# Side-chain variants of a minibinder against a ketosteroid isomerase-like protein

The starting design was an 86-residue minibinder that rested its first and third helices and its C-terminal loop against a ketosteroid isomerase-like protein from Micromonosporaceae.

Target sequence: MPASTTVPAVTDSRELIERFNAAWLRGDLPALSAALDDDVVYRPNAWDGPAVAVHGRDAVVEVFAGQIGPGEGPDLGDVFASGDRVVCEWQWPPAADGTVLRGLDVYRIRDGRITTKDVYGKITAS

Starting design: GERKMTENEVMPILFRLAGGPRKQMKKVWRTMAGEEAEAERKKIVDDYIKEVKKFLEENKDKIEPEVSFEELIEEKKIFLSAFPFF

In silico complex, binder last:
Amino acid sequence: MPASTTVPAVTDSRELIERFNAAWLRGDLPALSAALDDDVVYRPNAWDGPAVAVHGRDAVVEVFAGQIGPGEGPDLGDVFASGDRVVCEWQWPPAADGTVLRGLDVYRIRDGRITTKDVYGKITAS
Amino acid sequence: GERKMTENEVMPILFRLAGGPRKQMKKVWRTMAGEEAEAERKKIVDDYIKEVKKFLEENKDKIEPEVSFEELIEEKKIFLSAFPFF
């Protein structure tokens, strides 16, 4: 017999990330928290030195709480999935000088929960 | 004796304090450029670190003595300076 019948309803990694992104854009912290593994690692992008990883659901939720809200997210692009890995493209509206902050998040998923959110950001010319 | 907060209990609080500063940083990244933007981003970091230092000093009797305030402050400076974002 496979694992326990308590496995979350979302077994498609692409769908999990699409639902996670929707929760982000609507500011739904409980839904974001429920998608994370207990031992999730969030790796934000770093511009000037090594990135500081955030370990554990509680700490990661507090970071997200400072970032989210209705209308607080970037424009989301394509989502690609291969097994337990998902990549989500994103970009912000152009900055005042015309530059575009954009990037991709690389997720790892296990047992219907996010174990890693790894952010790769860059600034590109308009 | 009196139970004290571990580093792992302090960290979420410091991240919560970053909420406003992170929103301000997002606005600067969207709306400003050049030396003016750099100055504003530095101010946001400095103000946040001031609040982090205040929290740590006001609560030092409730925090385990092995927790290094210097390391936490540096980590939070790097964290906020490293924004963005999704």
């Amino acid at each position: 017999m496979p694992a326990s019948t308590t496995v979350p309803a979302v077994t498609d990694s692409r769908e999990l990330i699409e639902r996670f992104n929707a929760a982000w854009l609507r500011g739904d912290l409980p839904a974001l928290s429920a998608a994370l593994d207990d031992d999730v690692v969030y790796r934000p992008n770093a511009w000037d030195g090594p990135a500081v990883a955030v370990h554990g659901r509680d700490a990661v939720v507090e970071v997200f709480a400072g970032q989210i809200g209705p209308g607080e997210g970037p424009d989301l692009g394509d989502v690609f999935a291969s097994g337990d890995r998902v990549v989500c493209e994103w970009q912000w509206p152009p900055a005042a000088d015309g530059t575009v902050l954009r990037g991709l998040d690389v997720y790892r998923i296990r047992d219907g929960r996010i174990t890693t959110k790894d952010v790769y950001g860059k600034i590109t010319a308009s | 004796g009196e139970r004290k907060m571990t580093e792992n209990e302090v960290m979420p609080i410091l991240f919560r304090l970053a909420g406003g500063p992170r929103k301000q940083m997002k606005k600067v990244w969207r709306t400003m450029a050049g030396e003016e933007a750099e100055a504003e981003r530095k101010k946001i970091v400095d103000d946040y670190i001031k609040e982090v230092k205040k929290f740590l000093e006001e609560n030092k009797d409730k925090i385990e003595p092995e927790v290094s305030f210097e390391e936490l402050i540096e980590e939070k400076k790097i964290f906020l300076s490293a924004f963005p974002f999704f």

All structures and binding changes described here were computational predictions, not experimental observations.

On binder helix 1, Phe15 lay against target Val54, Ala59, Glu62 and Val63, while Arg16 and Lys26 formed salt bridges with target Glu62 and Glu72, respectively. Helix 3 covered target Ala46, Val52 and Val63. The binder's terminal Phe86 occupied a pocket lined partly by target Trp24, Pro74, Leu76 and Trp90. Each variant was made from, and compared with, the best design so far, termed the parent.

## 1. F15W

The F15W variant ranked lower than the starting design. Phenylalanine had fitted against target Val54, Ala59, Glu62 and Val63, whereas the tryptophan variant could not be placed reliably. The double ring may have been too bulky for this patch.

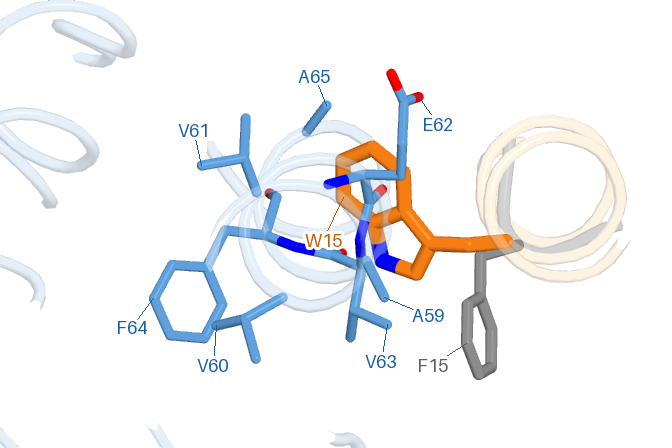
F15W overlaid on the parent's pose near target Ala59, Glu62 and Val63, with the old side chain gray, the new one orange and target residues blue. Throughout, dashed lines are the polar contacts of just the one model drawn; only those that persist from model to model count as bonds in the text.

## 2. K23Y/A82H

Predicted affinity decreased with K23Y/A82H. Binder Lys23 had only grazed target Gly66 and Glu72, and Ala82 had rested on target Ala46. Both swaps introduced rings, but the resulting binding mode was uncertain, and neither could be blamed individually.

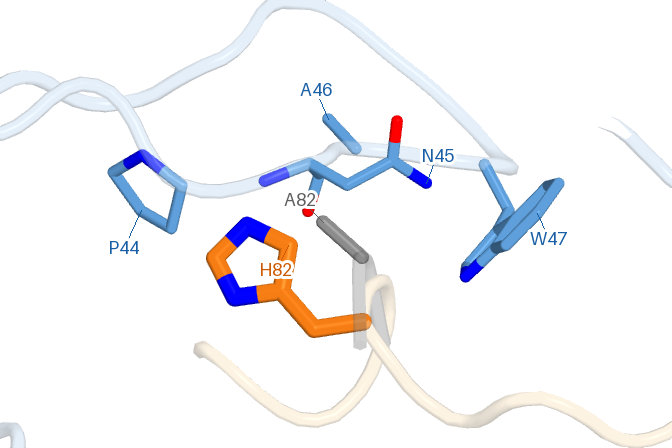
A82H beside target Pro44, Ala46 and Trp47.

## 3. W29L/F86K

Combining W29L with F86K lowered the ranking. Binder Trp29 had contacted target Trp47 and Ile123, and Phe86 had filled the pocket at target Trp24 and Trp90. No dependable complex emerged. Burying a charge among aromatic rings was one plausible cost, and losing the binder's tryptophan another.

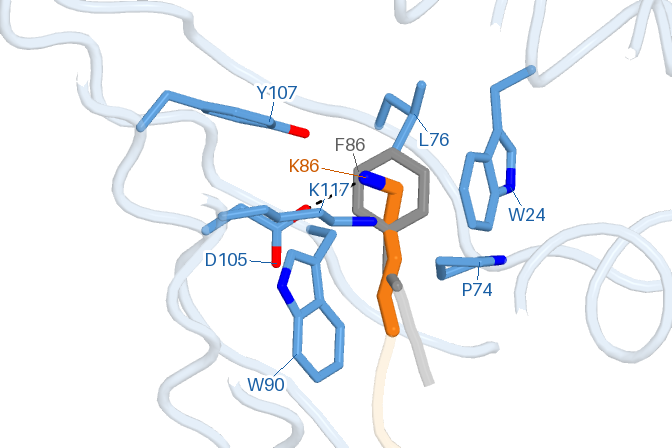
F86K among target Trp24, Trp90, Asp105 and Lys117.

## 4. M11N/F86L

The M11N/F86L variant ranked higher and became the parent. Binder position 11 had no persistent target contact before or after. Leu86 retained target Trp24, Pro74 and Trp90, gave up Asn21, Leu76 and Asp105, and moved its backbone hydrogen bond from target Lys117 to Tyr42. Binder Pro12 also settled against target Asp58 and Ala59. Leucine may have seated more easily in the pocket, although an indirect effect of Asn11 remained possible.

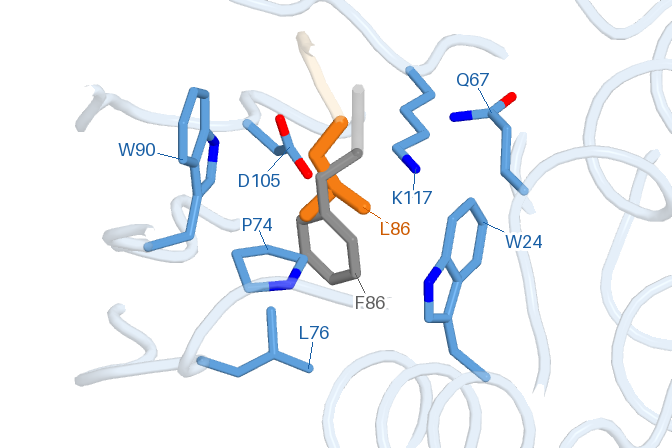
F86L among target Trp24, Pro74 and Trp90.

## 5. F15Y

With F15Y, predicted affinity increased, and the swap was carried forward. Tyrosine met the same target residues as phenylalanine had in the parent, Val54, Ala59 and Val63, while binder Phe85 lost contact with target Asn45. These contacts did not explain the gain, though a hydroxyl might suit a partly exposed ring edge.

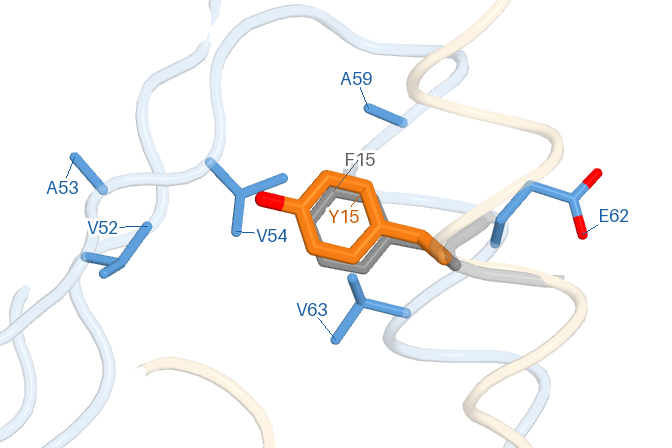
F15Y against target Val54, Ala59 and Val63.

## 6. A33G/E75D

The A33G/E75D variant ranked far below its parent, now M11N/F15Y/F86L. Binder Ala33 had brushed target Asp97, and Glu75 had lain against target Val52. The variant's position was unresolved. Glycine may have loosened the loop, or the shorter aspartate may have weakened helix 3 and its packing.

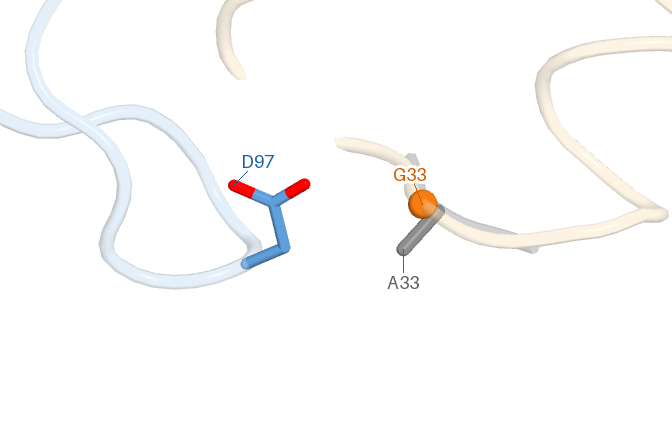
A33G overlaid on the parent's pose near target Asp97.

## 7. E75R/I78M

Predicted affinity decreased sharply with E75R/I78M. Binder Glu75 and Ile78 had both leaned on target Val52, and no trustworthy arrangement was found after their replacement. Either charge reversal or the loss of a branched side chain could have disturbed this shared contact.

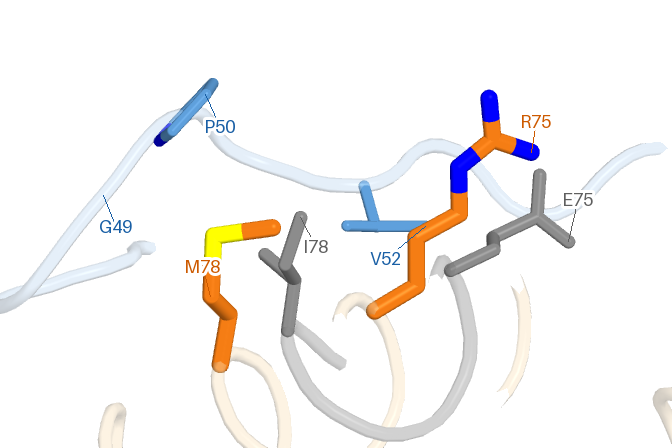
E75R/I78M near target Gly49, Pro50 and Val52.

## 8. R30Y

The R30Y swap left the ranking essentially unchanged and was not retained. Binder Arg30 had formed a backbone-to-backbone hydrogen bond with target Ala96, whereas tyrosine lay against target Trp92 and Pro93. The new packing apparently just offset the lost bond.

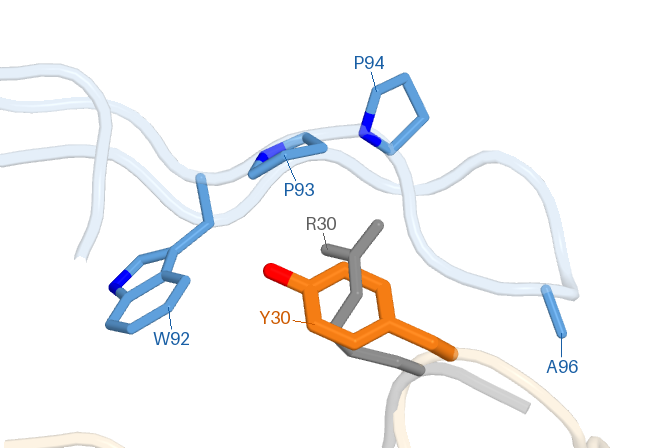
R30Y beside target Trp92, Pro93 and Ala96.

## 9. S81V/L86F

The S81V/L86F variant ranked much lower. Binder position 81 stayed peripheral, skimming target Asp48 and now Trp47. The restored Phe86 added target Leu76 and shifted its backbone hydrogen bond from target Tyr42 to Lys117. Binder Phe85 lost its backbone bond to target Gln67, and binder Trp29 exchanged target Leu101 for Ile123. Together with variant 4, this suggested that leucine suited the terminal loop better, although neither comparison isolated it.

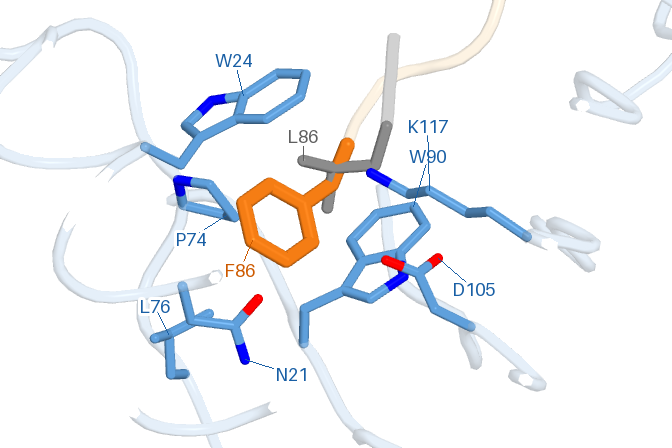
L86F among target Trp24, Leu76, Trp90 and Lys117.

## 10. Y15Q/G19A

A large decrease in predicted affinity followed Y15Q/G19A. Binder Tyr15 had covered target Val54, Ala59 and Val63, with Gly19 just reaching target Gly66. The variant had no well-defined placement. Polar glutamine probably matched the hydrophobic patch poorly, and alanine's methyl group may have crowded the target helix.

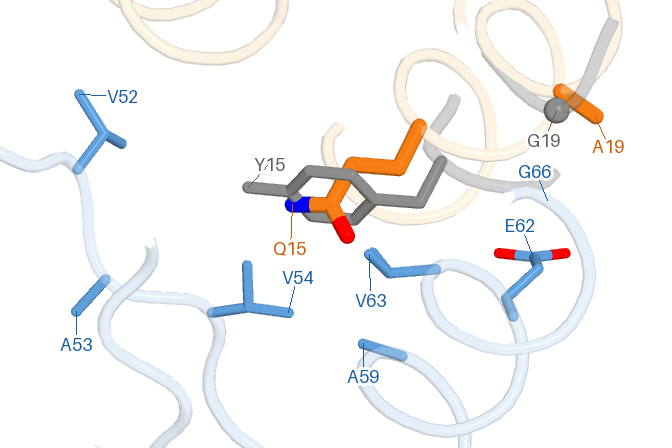
Y15Q/G19A near target Val54, Ala59, Val63 and Gly66.

## 11. Y15M

On its own, Y15M ranked far lower than the parent. It removed the ring from target Val54, Ala59 and Val63 and left the complex poorly determined. Hydrophobicity alone therefore seemed insufficient, and a flat, rigid ring probably served better than a flexible chain.

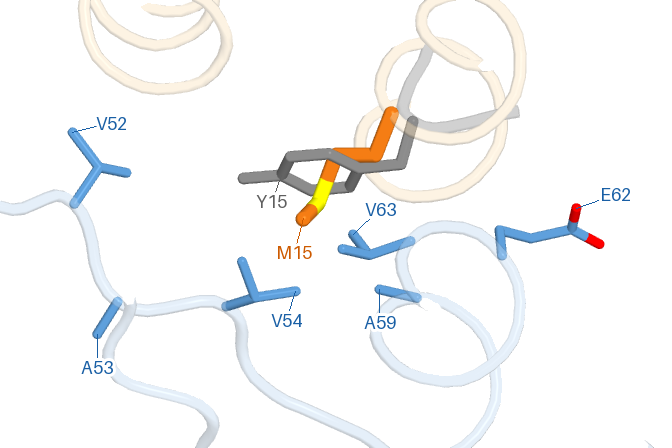
Y15M overlaid on the parent's pose near target Val54, Ala59 and Val63.

## 12. F79M/L86Y

The ranking fell steeply with F79M/L86Y. Binder Phe79 had contacted target Val54 and Val63, and Leu86 had sat among target Trp24, Pro74 and Trp90. The new contacts could not be established. Losing a ring over the valines, adding a larger, more polar group to the pocket, or both may have been responsible.

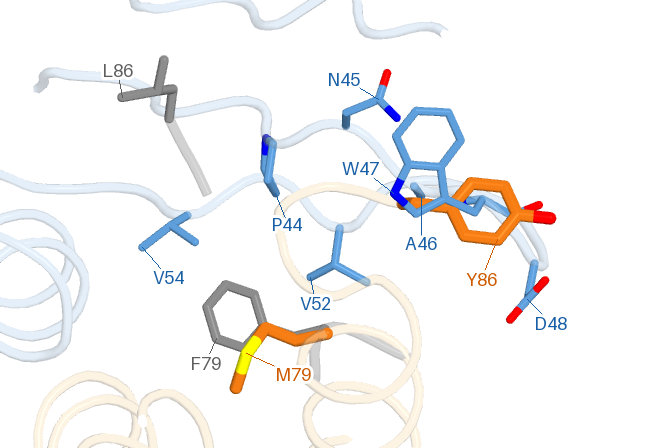
F79M/L86Y overlaid on the parent's pose, with target Pro44, Val52 and Val54.

## 13. R22K/I78V

With R22K/I78V, predicted affinity decreased greatly. Binder Arg22 had lain against and hydrogen-bonded to target Gln67, while Ile78 had touched target Val52. The variant could not be positioned with confidence. Both swaps preserved chemical class but shortened the side chain, so either might have lost necessary reach.

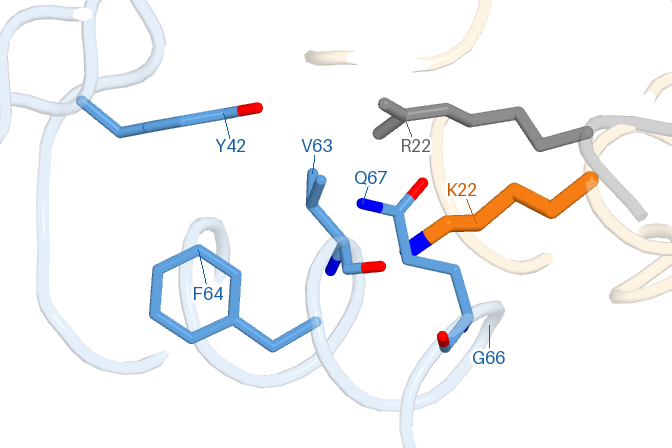
R22K overlaid on the parent's pose near target Val63, Gly66 and Gln67.

## 14. K23N

The K23N variant ranked lower. Lysine had rested on target Gly66, whereas asparagine only skimmed Gly66 and Gly69, and binder Arg22 lost its hydrogen bond to target Gln67. New hydrogen bonds joined binder Lys26 to the target Gln67 backbone and the binder Phe85 backbone to target Tyr42, and Phe85 also met target Asn45. These gains apparently did not compensate for the losses.

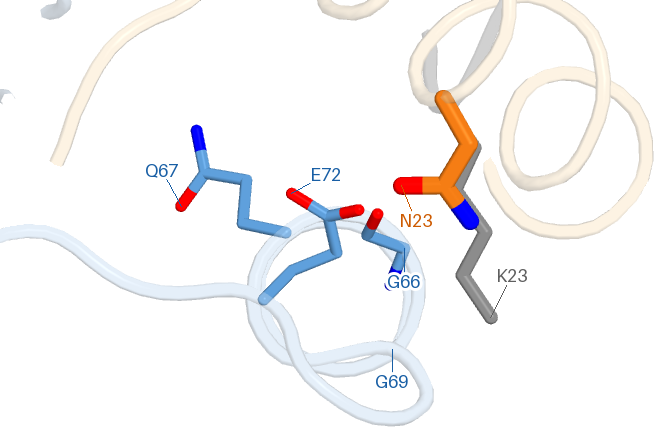
K23N near target Gly66, Gln67 and Gly69.

## 15. R30K/A82M

The R30K/A82M pair decreased predicted affinity. Binder position 30 kept its backbone bond to target Ala96, and Met82 extended beyond target Ala46 to Pro44 and Ala51. Broader contact thus did not guarantee improvement, and the contacts left the decline unexplained.

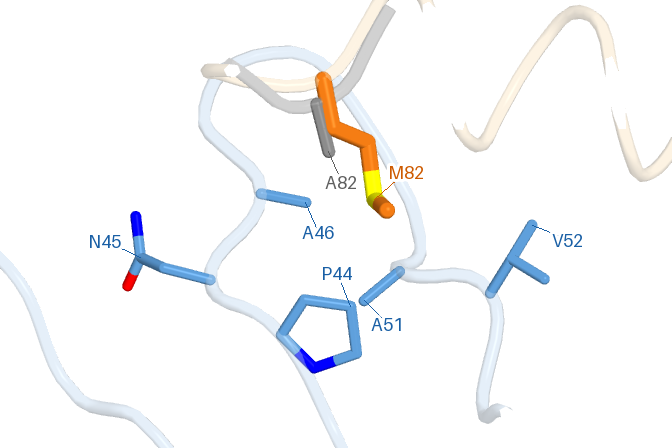
A82M beside target Pro44, Ala46 and Ala51.

## 16. F83Y

The F83Y variant ranked about level with the parent, which was kept. Binder Phe83 had made only glancing contact with target Trp47, and tyrosine found no lasting partner. The added hydroxyl seemed to matter little.

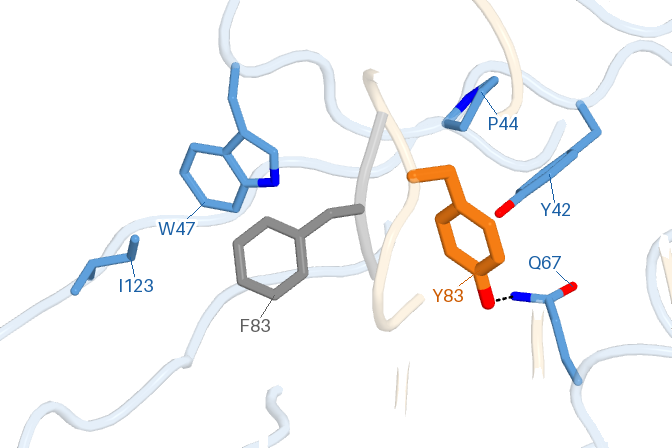
F83Y near target Tyr42, Trp47 and Gln67.

## 17. R16Q

Predicted affinity decreased with R16Q. Glutamine still lay against target Glu62 but could not reproduce arginine's salt bridge. Because the packing survived this single swap, the loss pointed to the value of the positive charge.

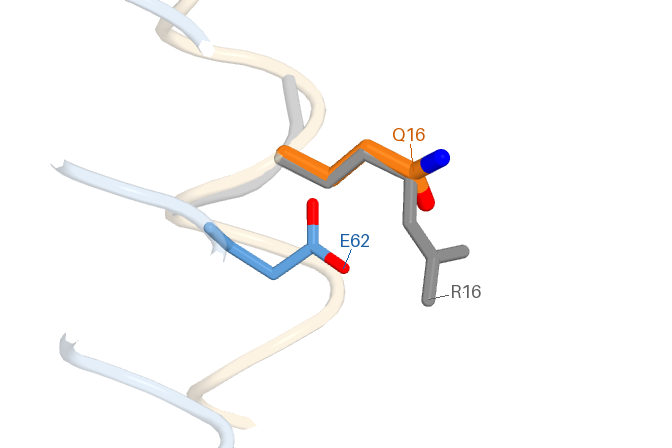
R16Q beside target Glu62.

## 18. R22M/A82N

The R22M/A82N variant ranked far higher and was carried forward. Binder Met22 traded arginine's hydrogen bond and packing with target Gln67 for contact with Val63 and Gly66. Binder Asn82 kept target Ala46 and added Trp47, hydrogen-bonding to it through its own backbone and also bonding to the tryptophan's backbone. Binder Lys26 gained a hydrogen bond to the target Gln67 backbone, and binder Phe83 settled against that residue. Both nonpolar packing and new hydrogen bonds plausibly helped, but neither swap was tested alone.

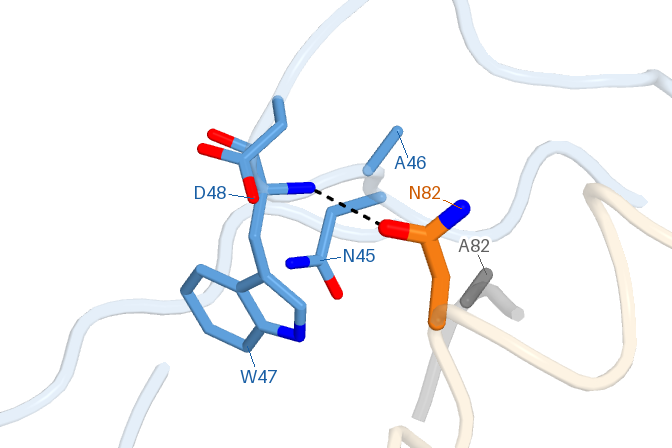
A82N beside target Ala46, Trp47 and Asp48.

## The final design and the target's preferences

The best design, M11N/F15Y/R22M/A82N/F86L, ranked far higher than the start and had a confidently predicted interface.

Final sequence: GERKMTENEVNPILYRLAGGPMKQMKKVWRTMAGEEAEAERKKIVDDYIKEVKKFLEENKDKIEPEVSFEELIEEKKIFLSNFPFL

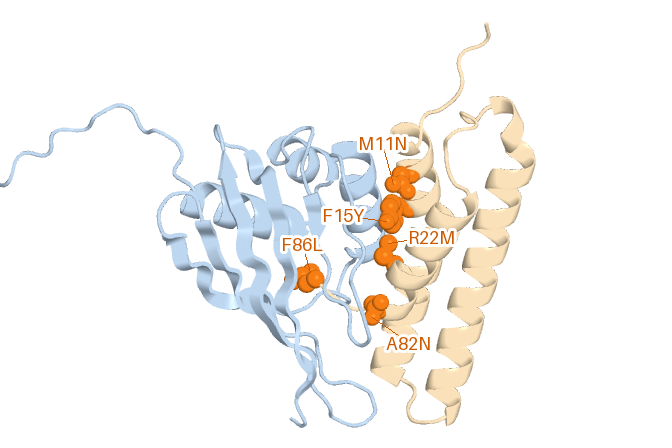
The final complex, with the target pale blue, the binder pale orange and side chains that differ from the start as orange spheres.

On binder helix 1, the predictions favored a single aromatic ring at position 15, preferably tyrosine, over target Val54, Ala59 and Val63. They also favored arginine at 16 opposite target Glu62 and lysine at 23. Single swaps supported these preferences, arguing against tryptophan or methionine at 15, glutamine at 16 and asparagine at 23. Binder positions 30 and 83 tolerated tyrosine without benefit.

The other preferences rested on paired swaps and were less certain. The predictions favored nonpolar methionine at binder position 22 together with hydrogen-bonding asparagine at 82, and compact leucine at 86 in the pocket of target Trp24, Pro74 and Trp90. They also favored keeping binder Glu75, Ile78 and Phe79 over target Val52, Val54 and Val63. Designs fared worse when they altered these helix 3 residues, placed histidine or methionine at 82, or put a charged or aromatic side chain at 86.